Designing an antibody Fv against a Serratia phage NinX family protein

The most distinctive residue of this site is a phenylalanine near the end of a target helix, surrounded by side chains from the antibody's heavy chain. The target is a NinX family phage protein from Serratia, and the binder is an antibody Fv. All structures and binding effects here are model predictions, and experiments could show something different.

Target sequence: MVINTKCLAGKALNWAVAKALDIDMFINPFNEVMEKQPEHGPVRFEPSTNWGQCGPLIEQFEISLQPPTTRHLNFGRGRGRWEKIEHWTAIVPIQHTNQNDLKSIGELEIPNIGRATGPTPLIAICRAVVDAKLGESVTAPNDLLEAWWASVFNNGDIE

Starting binder: VH: EVQLVESGGGLVQPGGSLRLSCAASGFSVKKRAIHWVRQAPGKGLEWVASISARYGVPSYADSVKGRFTISADTSKNTAYLQMNSLRAEDTAVYYCARMHIGYYSYSGSGSSSDYWGQGTLVTVSS VL: DIQMTQSPSSLSASVGDRVTITCRASQSVSNSLAWYQQKPGKAPKLLIYSASNLASGVPSRFSGSRSGTDFTLTISSLQPEDFATYYCQQRRFPPITFGQGTKVEIK

Predicted complex (target, then binder):
């Protein structure tokens, strides 16, 4: 089953990040992504909720991160409107481009190989990395699809 | 006590627009998804859309994709269904609901109830 | 999409009768199936979740069972307040889909 990258969350997003990074991993009976370790037992790979695992991605992919804000959209001289942005935005920029490519792009979009939004910075970053490495959609195992649907549209009950 | 209250129904012409609201109390819409289900007069139940504000993920029935937009305002603890390009076949009572999706026996939550609003009637007619 | 085929579309029964309503899924929904009761002018009320578990406050005369993709709602001894329309619903995958409904009339 294909999941749009902008809709990835929870265990399916963690799996997609592991796939994008070519991590040596497996899925345990609880549908958790486990990263194999050379000299230790496997560890849970959950960058969409774990800053220790998500944070290094910022440096590795040179993430540009934009918080929720109110901004002015400029459509030309003297034309514009205020827009409320209620999500985080993460951008994996084009690296080592020539300056002419950067200058030909208007102010509405940073040149990038991956861009995503999310309700948290971690989700936005993870989605942007998946977009950059795997594109606009991923094919997830059926067990992760069911877990994605259940966790996304149900969660909040478990403490 | 968990409650859901729909509002915003009414009479609208074909091609028109209407926004439904689902005000939640007794839980946070940031923590639990909201589902919209409709029922045409004398007909069965049809799922319309769901929103997970926690993850920023909407989901839509094929019959409404591209015309309806589901959203949530967590500061008001309210979900919305923006209905555009309305058709006669969209005439229905619209319910919002909180449902448990998936493996309830795995959750161990103790909650065994769904919660539904009273419904709001949308009539699309010339 | 997962189609839910519910039967019968209607039935009439006497108080005290055993009533059985069936629902077939077009593919596996595991145990992610619910049964609802709806009375005229009211929102649906959850009776059974996870195929066989009674919802809170639902009388024990209601029960649910599963055999593969076939699901059954049973009312062991029909009461006057059980006049309603009953729906099955799968919750495993989007789109969430309902059976067509079974209207139960009490003589």
């Amino acid at each position: 089953m294909v999941i749009n990258t902008k809709c990835l969350a929870g265990k399916a997003l963690n799996w997609a990040v592991a796939k994008a990074l070519d991590i040596d991993m497996f899925i345990n009976p609880f549908n958790e992504v486990m990263e194999k370790q050379p000299e230790h037992g496997p560890v849970r790979f959950e960058p969409s909720t774990n800053w220790g695992q998500c944070g290094p991605l910022i440096e590795q992919f040179e993430i540009s991160l934009q918080p929720p804000t109110t901004r002015h959209l400029n459509f030309g001289r003297g034309r514009g409107r205020w827009e409320k942005i209620e999500h985080w935005t993460a951008i994996v920029p084009i690296q080592h481009t020539n300056q002419n490519d950067l200058k030909s792009i208007g102010e509405l979009e940073i040149p990038n190989i991956g861009r995503a939004t999310g309700p948290t910075p971690l989700i936005a970053i993870c989605r942007a990395v998946v977009d950059a490495k795997l594109g606009e959609s991923v094919t997830a195992p059926n067990d992760l699809l069911e877990a994605w649907w259940a966790s996304v549209f149900n969660n909040g009950d478990i403490e | 006590e968990v409650q859901l209250v729909e509002s915003g129904g009414g009479l609208v012409q074909p091609g028109g627009s209407l926004r439904l609201s689902c005000a939640a109390s007794g839980f946070s819409v940031k923590k639990r998804a909201i589902h919209w289900v409709r029922q045409a007069p004398g007909k069965g139940l049809e799922w319309v859309a769901s929103i997970s504000a926690r993850y920023g993920v909407p989901s839509y029935a094929d019959s409404v994709k591209g015309r309806f937009t589901i959203s949530a305002d967590t500061s008001k603890n309210t979900a919305y269904l923006q209905m555009n390009s309305l058709r006669a076949e969209d005439t229905a009572v619209y319910y919002c609901a909180r449902m448990h999706i998936g493996y309830y026996s795995y959750s161990g939550s103790g909650s065994s109830s769904d919660y539904w609003g009273q419904g709001t009637l949308v009539t699309v007619s010339s | 999409d997962i189609q839910m085929t519910q039967s019968p579309s209607s039935l009439s029964a006497s108080v005290g009768d055993r009533v059985t309503i069936t629902c077939r899924a077009s593919q596996s929904v595991s145990n992610s199936l619910a049964w609802y009761q709806q009375k005229p002018g009211k929102a649906p009320k959850l009776l059974i979740y996870s195929a066989s578990n009674l919802a809170s406050g639902v009388p024990s005369r209601f029960s649910g069972s599963r055999s593969g993709t076939d699901f059954t709602l049973t009312i062991s001894s029909l009461q006057p307040e059980d006049f309603a329309t009953y729906y099955c619903q799968q919750r495993r995958f989007p789109p969430i889909t309902f059976g067509q409904g079974t209207k139960v009339e009490i003589k």

Numbering is sequential along each chain and follows no antibody scheme. Binder residues are labelled heavy or light, and all others belong to the target. Each round mutates the parent sequence, meaning the best design so far, and is judged against it.

That phenylalanine is Phe153, which starts out against heavy Ala33, His35, Ser50, Ser52, Val57, Ser59 and Ile101. Nearby, Trp149 meets heavy Ile101 and light Arg91, Pro94 and Ile96, while Glu146 forms a salt bridge with light Arg92.

Round 1 makes three mutations in CDR-H2: heavy Arg54 to Val, Gly56 to Gln and Val57 to His. Per the model, they probably impair recognition of the target severely. In the parent sequence, heavy Arg54 grazes Pro119 and Asn155, heavy Gly56 grazes Pro119, and heavy Val57 sits against Cys7, Val152 and Phe153. The variant cannot be placed reliably, so there are no new contacts to compare. A larger, polar histidine may suit that nonpolar patch poorly, but the three effects cannot be separated.

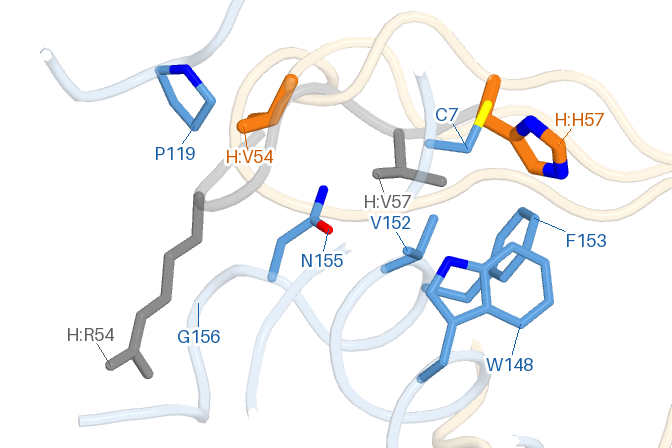
Heavy Val57 to His and Arg54 to Val near target Cys7, Pro119, Val152, Phe153 and Asn155, with old side chains gray, new ones orange and target residues blue. Dashes in these pictures mark polar contacts in a single prediction; the text follows the consensus of the predictions, so the two can differ.

Round 2 combines heavy His100 to Arg, light Ser30 to Arg and light Arg91 to Lys. The change is predicted to help binding, and all three enter the parent sequence. Light position 30, in CDR-L1, goes from having no stable contact to a salt bridge with Glu146. Light Lys91 keeps the backbone hydrogen bond to Trp149, while heavy Arg100 only brushes Asn154, which the histidine rested against. Heavy Tyr103 loses its packing on Glu146, and heavy Asp73 comes close to the like-charged Glu86. Extra positive charge beside an acidic surface is a plausible benefit, though no single mutation can take the credit.

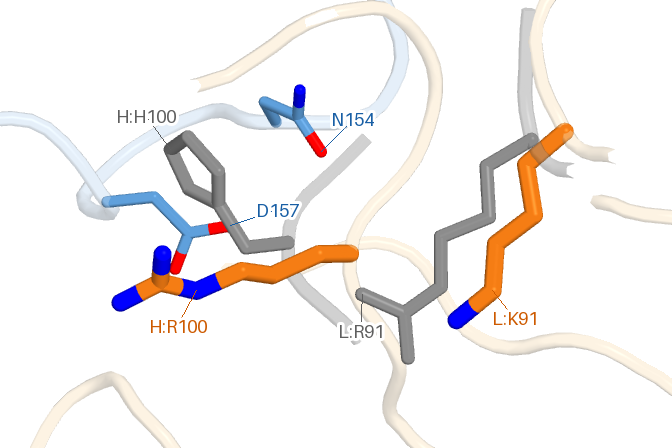
Heavy His100 to Arg and light Arg91 to Lys, with target Asn154 and Asp157.

Round 3 changes heavy Arg32 to His in CDR-H1. Once this mutation is made, the predicted interaction with the target is about as strong as before, and the parent sequence stands. The arginine's salt bridge with Glu159 gives way to packing on Gly156 and Asp157, a hydrogen bond to Asp157 and a backbone hydrogen bond to Asn155. Heavy Arg98 also pairs with Asp157. The target's polar tail seems to accept different partners about equally well.

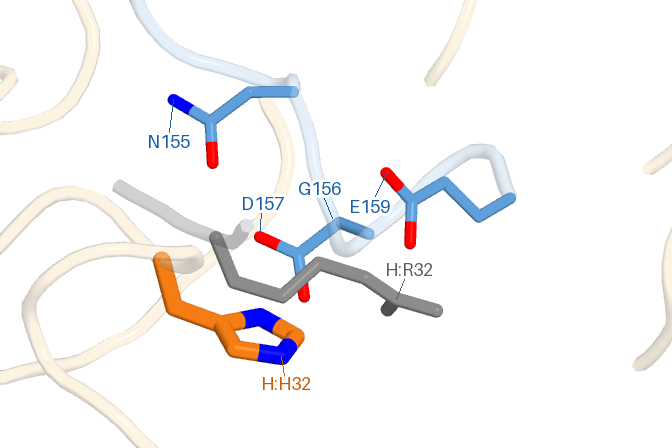
Heavy Arg32 to His beside target Asn155, Gly156, Asp157 and Glu159.

Round 4 tries heavy Ser52 to Thr in CDR-H2. This variant is predicted to lose a great deal of affinity and is dropped. The serine lies against Val152 and Phe153 and hydrogen bonds to the Val152 backbone and to Asn155. With threonine, no dependable complex emerges. Threonine keeps the hydroxyl but adds a methyl branch, so the likely problem is a lack of room to hold that hydroxyl in position.

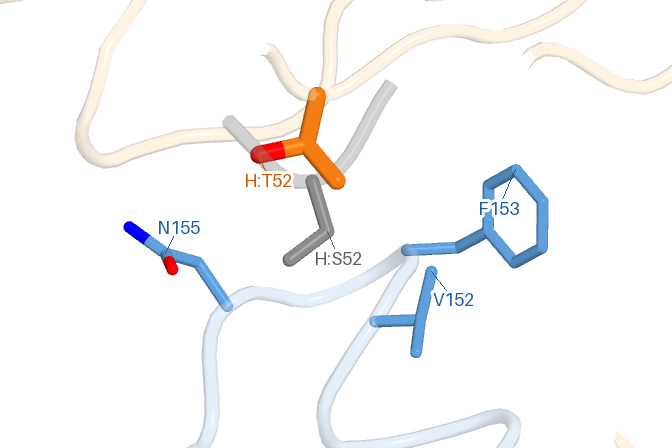
Heavy Ser52 to Thr with target Val152, Phe153 and Asn155.

Round 5 changes heavy His35 to Phe in CDR-H1. Per the model, this probably leaves recognition of the target intact, and histidine stays in the parent sequence. Both rings pack against Phe153, which suggests that the flat ring matters here more than histidine's polar nitrogens do.

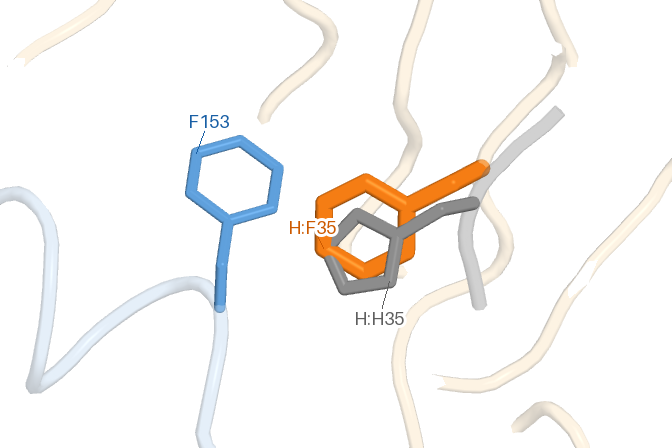
Heavy His35 to Phe next to target Phe153.

Round 6 changes heavy Tyr106 to Leu in CDR-H3. The mutation is predicted to be neutral for binding and is not kept. The tyrosine only skims Asp157 and Glu159, and the leucine makes no lasting contact, so there was apparently little to lose. Heavy Asp73 also moves away from Glu86, with no evident net benefit.

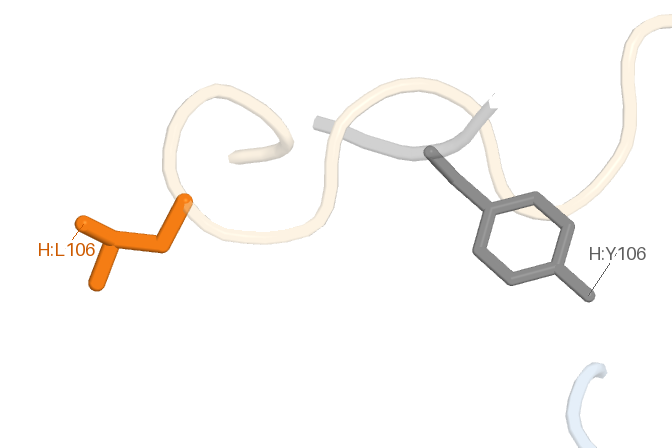
Heavy Tyr106 to Leu, with the old binder laid onto the new pose and no target residue close enough to draw.

Round 7 changes heavy Gly56 to Ile in CDR-H2. With this mutation, the modelled interaction is strengthened, and the variant becomes the parent sequence. Glycine hardly reaches Pro119, whereas isoleucine packs against His87, Gly118 and Pro119. The likely gain is from nonpolar bulk covering target surface that glycine left open, enough to outweigh the lost contact between heavy Ser59 and Phe153.

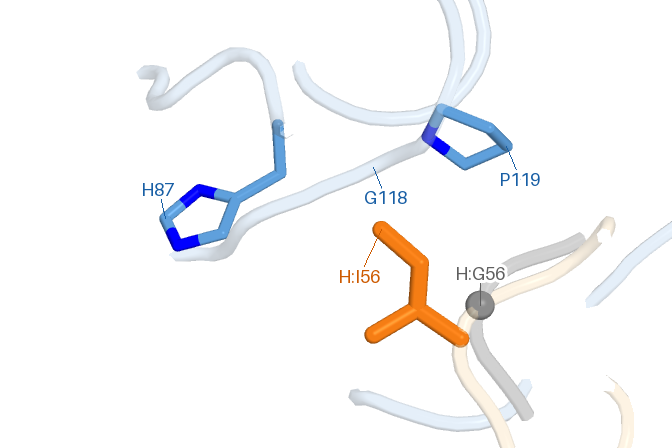
Heavy Gly56 to Ile with target His87, Gly118 and Pro119.

Round 8 tries heavy Ser52 to Thr on this updated parent sequence. The variant loses much of its predicted affinity and is discarded. As before, the serine's packing and hydrogen bonds around Val152, Phe153 and Asn155 give way to a complex the model cannot settle. The added packing from heavy Ile56 evidently does not compensate.

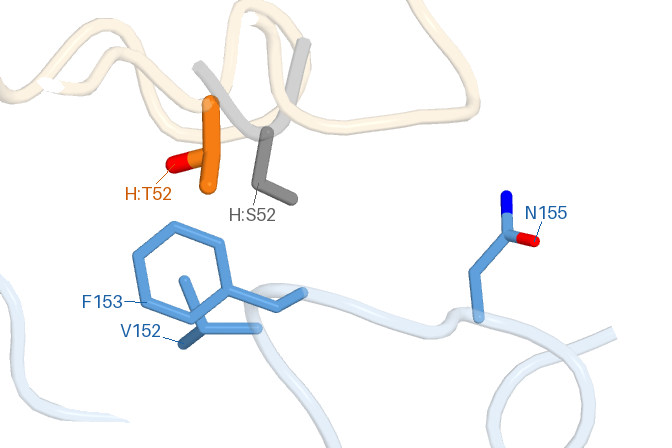
Heavy Ser52 to Thr beside target Val152, Phe153 and Asn155.

Round 9 combines heavy Ser50 to Val, heavy Val57 to Tyr and light Arg30 to Glu. Per the model, these probably do serious harm to recognition, and none is kept. Beforehand, heavy Ser50 touches Phe153, heavy Val57 touches Cys7, Val152 and Phe153, and light Arg30 forms salt bridges with Asp143 and Glu146. Afterwards there is no trustworthy binding arrangement. The heavy mutations could crowd Phe153 and the new glutamate could repel the acidic pair, but this round cannot tell which matters.

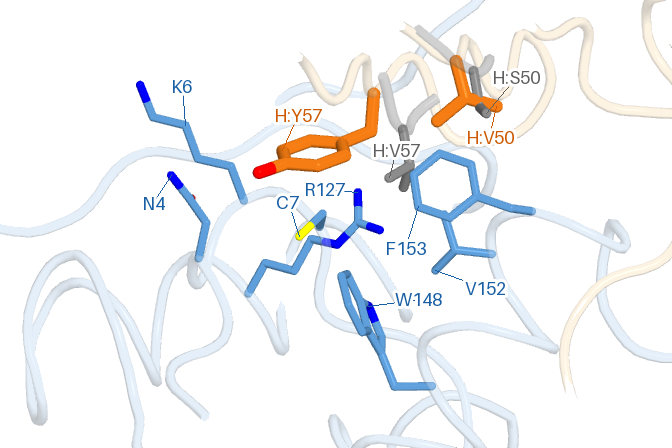
Heavy Val57 to Tyr and Ser50 to Val near target Cys7, Arg127, Trp148, Val152 and Phe153.

Round 10 changes heavy Val57 to Ile. The mutation is predicted to hurt binding, so valine stays. Isoleucine meets the same Cys7, Val152 and Phe153, and the only contact lost is between heavy Arg32 and Gly156, so the contacts explain little. Valine may already fill the space. That would fit the histidine and tyrosine variants too, although those carried other mutations.

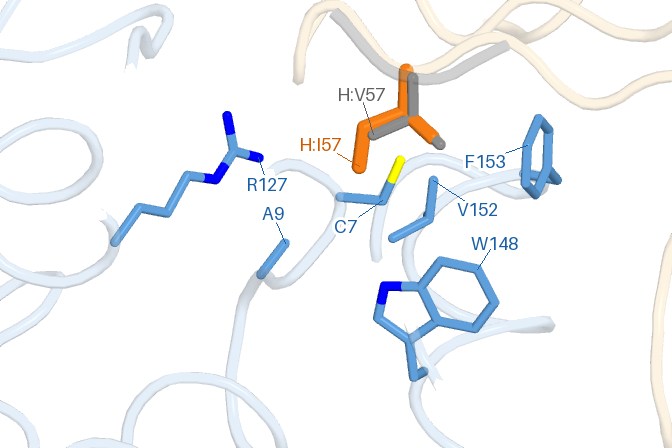
Heavy Val57 to Ile with target Cys7, Ala9, Val152 and Phe153.

Round 11 returns light Arg30 to Ser. Once it is reverted, the predicted interaction is essentially preserved, and the parent sequence keeps arginine. The salt bridges to Asp143 and Glu146 disappear, while heavy Ser59 regains Phe153. Salt bridges at an interface's edge often add little because water competes for the charges. This also cautions against crediting round 2 to light Arg30.

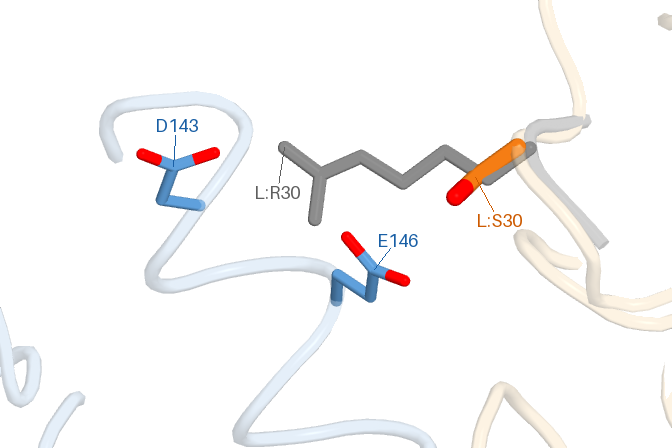
Light Arg30 to Ser with target Asp143 and Glu146.

Round 12 changes light Pro94 to Glu in CDR-L3. The variant is expected to lose affinity sharply and is set aside. Proline rests on Trp149, and with glutamate the model finds no convincing way to dock the Fv. Proline offers a nonpolar ring and restrains the loop, so a flexible, charged replacement probably sacrifices both packing and shape.

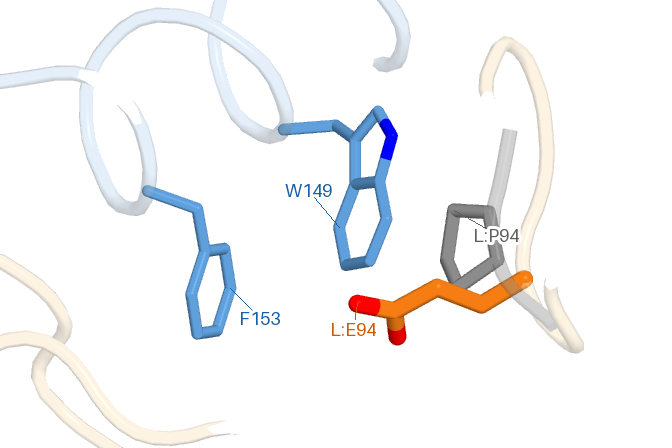
Light Pro94 to Glu, with the variant laid onto the earlier design's pose near target Trp149 and Phe153.

Round 13 combines heavy Tyr103 to Phe, light Phe93 to Leu and light Pro94 to Asn. Per the model, they probably impair recognition badly, and the parent sequence is unchanged. Heavy position 103 trades a faint contact with Glu146 for one with Ala150. Light Leu93 keeps Glu146 but loses Leu145, and light Asn94 still touches Trp149. New hydrogen bonds from heavy Thr74 to Glu86 and heavy Ser75 to Lys84 do not rescue it. Losing the proline is a suspect, given round 12, but the other mutations may contribute.

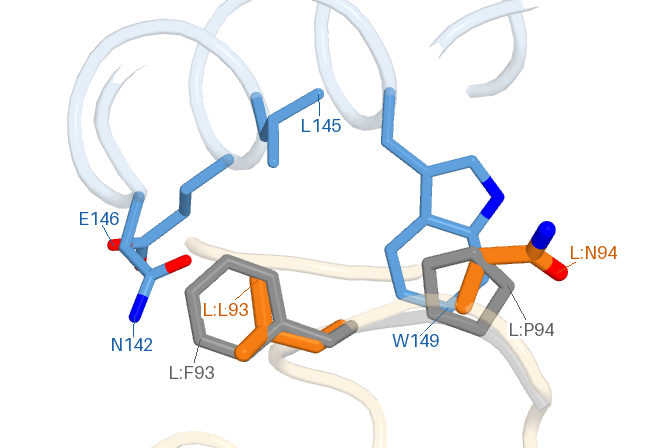
Light Phe93 to Leu and Pro94 to Asn with target Asn142, Leu145, Glu146 and Trp149.

Round 14 changes heavy Arg100 to Ser in CDR-H3. The change is computed to be neutral for binding, and arginine is retained. In the current parent sequence it packs on Asp157 and forms a salt bridge with it, whereas serine just brushes Asn154. Meanwhile heavy Tyr104 picks up Asn31 and Ala150, and heavy Ser59 regains Phe153. Either this salt bridge is worth little or the new contacts offset its loss.

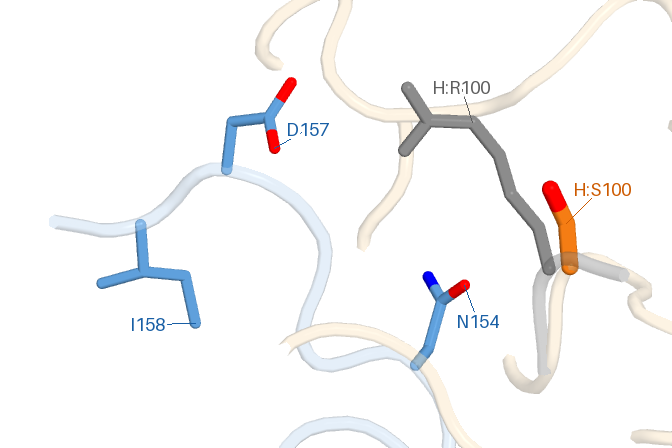
Heavy Arg100 to Ser with target Asn154, Asp157 and Ile158.

Round 15 changes light Arg92 to Lys in CDR-L3. Once this is made, the predicted interaction is undermined, so arginine stays. Lysine still lies against Glu146 but loses the salt bridge, and light Arg30 loses its bridge to Asp143, alongside small shifts in the heavy chain. Charge alone seems insufficient here. Arginine's longer reach and broad guanidinium group probably meet the carboxylate better.

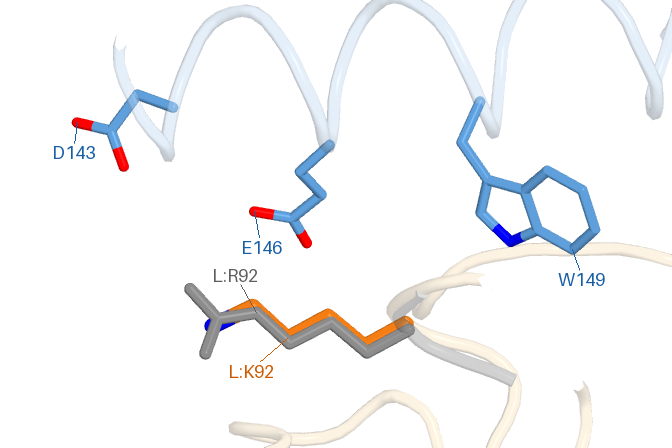
Light Arg92 to Lys with target Asp143, Glu146 and Trp149.

Round 16 changes heavy Arg54 to His in CDR-H2. The variant gains predicted affinity and becomes the parent sequence. Arginine packs on Asn155, while histidine only grazes Pro119 and Asn155, so its own contacts do not explain the gain. Elsewhere, heavy Ser59 returns to Phe153, heavy Thr74 hydrogen bonds to Glu86 and light Phe93 reaches Asn142, although heavy Ile56 loses Pro119. The Fv may simply be seated a little differently.

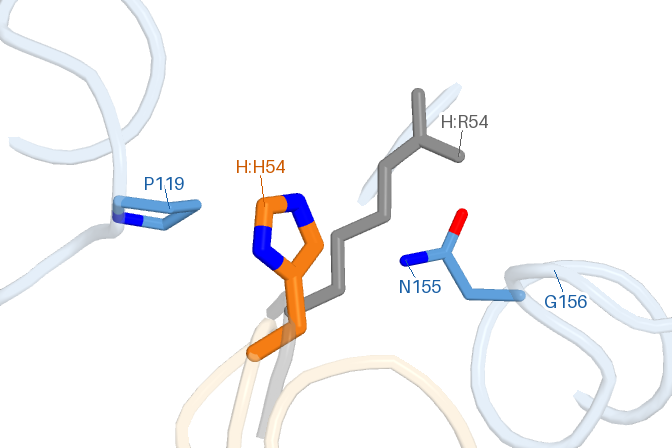
Heavy Arg54 to His with target Pro119, Asn155 and Gly156.

Round 17 changes heavy Ser50 to Leu in CDR-H2. Per the model, this probably impairs recognition greatly, and it is not adopted. Leucine touches Trp149 as well as Phe153, and new contacts form with Ser151 and Asn155. However, heavy Ala33 and Ser52 both lose Phe153, and heavy Ser52 loses its hydrogen bond to the Val152 backbone. The added bulk appears to push Phe153 out of its seat, which would also fit the valine variant of round 9.

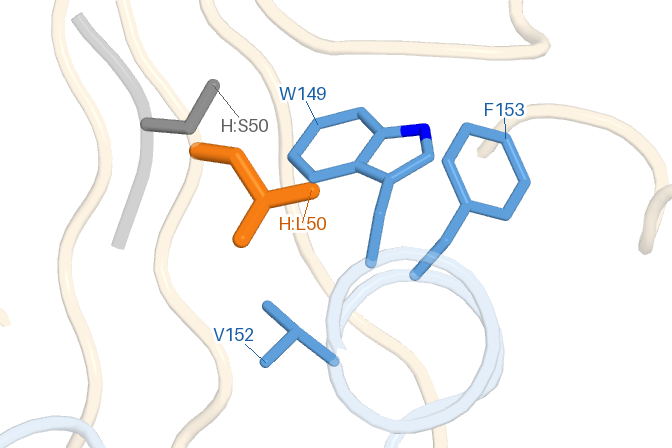
Heavy Ser50 to Leu with target Trp149, Val152 and Phe153.

The best design overall comes from round 16 and carries heavy Arg54 to His, Gly56 to Ile and His100 to Arg, plus light Ser30 to Arg and Arg91 to Lys. It is predicted to bind far better than the start, with moderate confidence in the modelled interface.

Final binder: VH: EVQLVESGGGLVQPGGSLRLSCAASGFSVKKRAIHWVRQAPGKGLEWVASISAHYIVPSYADSVKGRFTISADTSKNTAYLQMNSLRAEDTAVYYCARMRIGYYSYSGSGSSSDYWGQGTLVTVSS VL: DIQMTQSPSSLSASVGDRVTITCRASQSVRNSLAWYQQKPGKAPKLLIYSASNLASGVPSRFSGSRSGTDFTLTISSLQPEDFATYYCQQKRFPPITFGQGTKVEIK

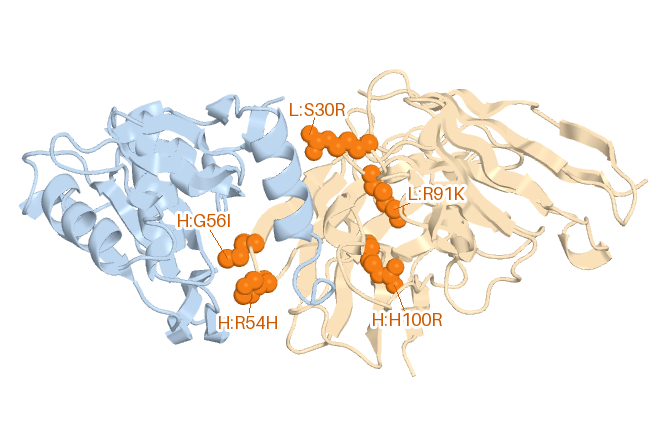
The whole final complex, with the target pale blue, the binder pale orange and side chains that differ from the start as orange spheres.

For this target, the predictions favor a close-fitting pocket around Val152 and Phe153. That means small serines at heavy 50 and 52, valine at heavy 57 and a ring, histidine or phenylalanine, at heavy 35. Heavy Ala33, Tyr55 and Ile101 also support this part of the interface, though they were never varied. Beside the pocket, the model prefers isoleucine to glycine at heavy 56, reaching toward His87 and Gly118, and histidine to arginine at heavy 54, for less clear reasons.

On the light chain, the predictions favor proline at 94 against Trp149 and arginine at 92 for Glu146. The arginines at light 30, heavy 32 and heavy 100 can each be replaced with little predicted cost, as can heavy Tyr106. The main things to avoid are added bulk at heavy 50, 52 or 57, even a single carbon at 52 or 57, a charged or polar replacement for light Pro94, and lysine as a stand-in for light Arg92.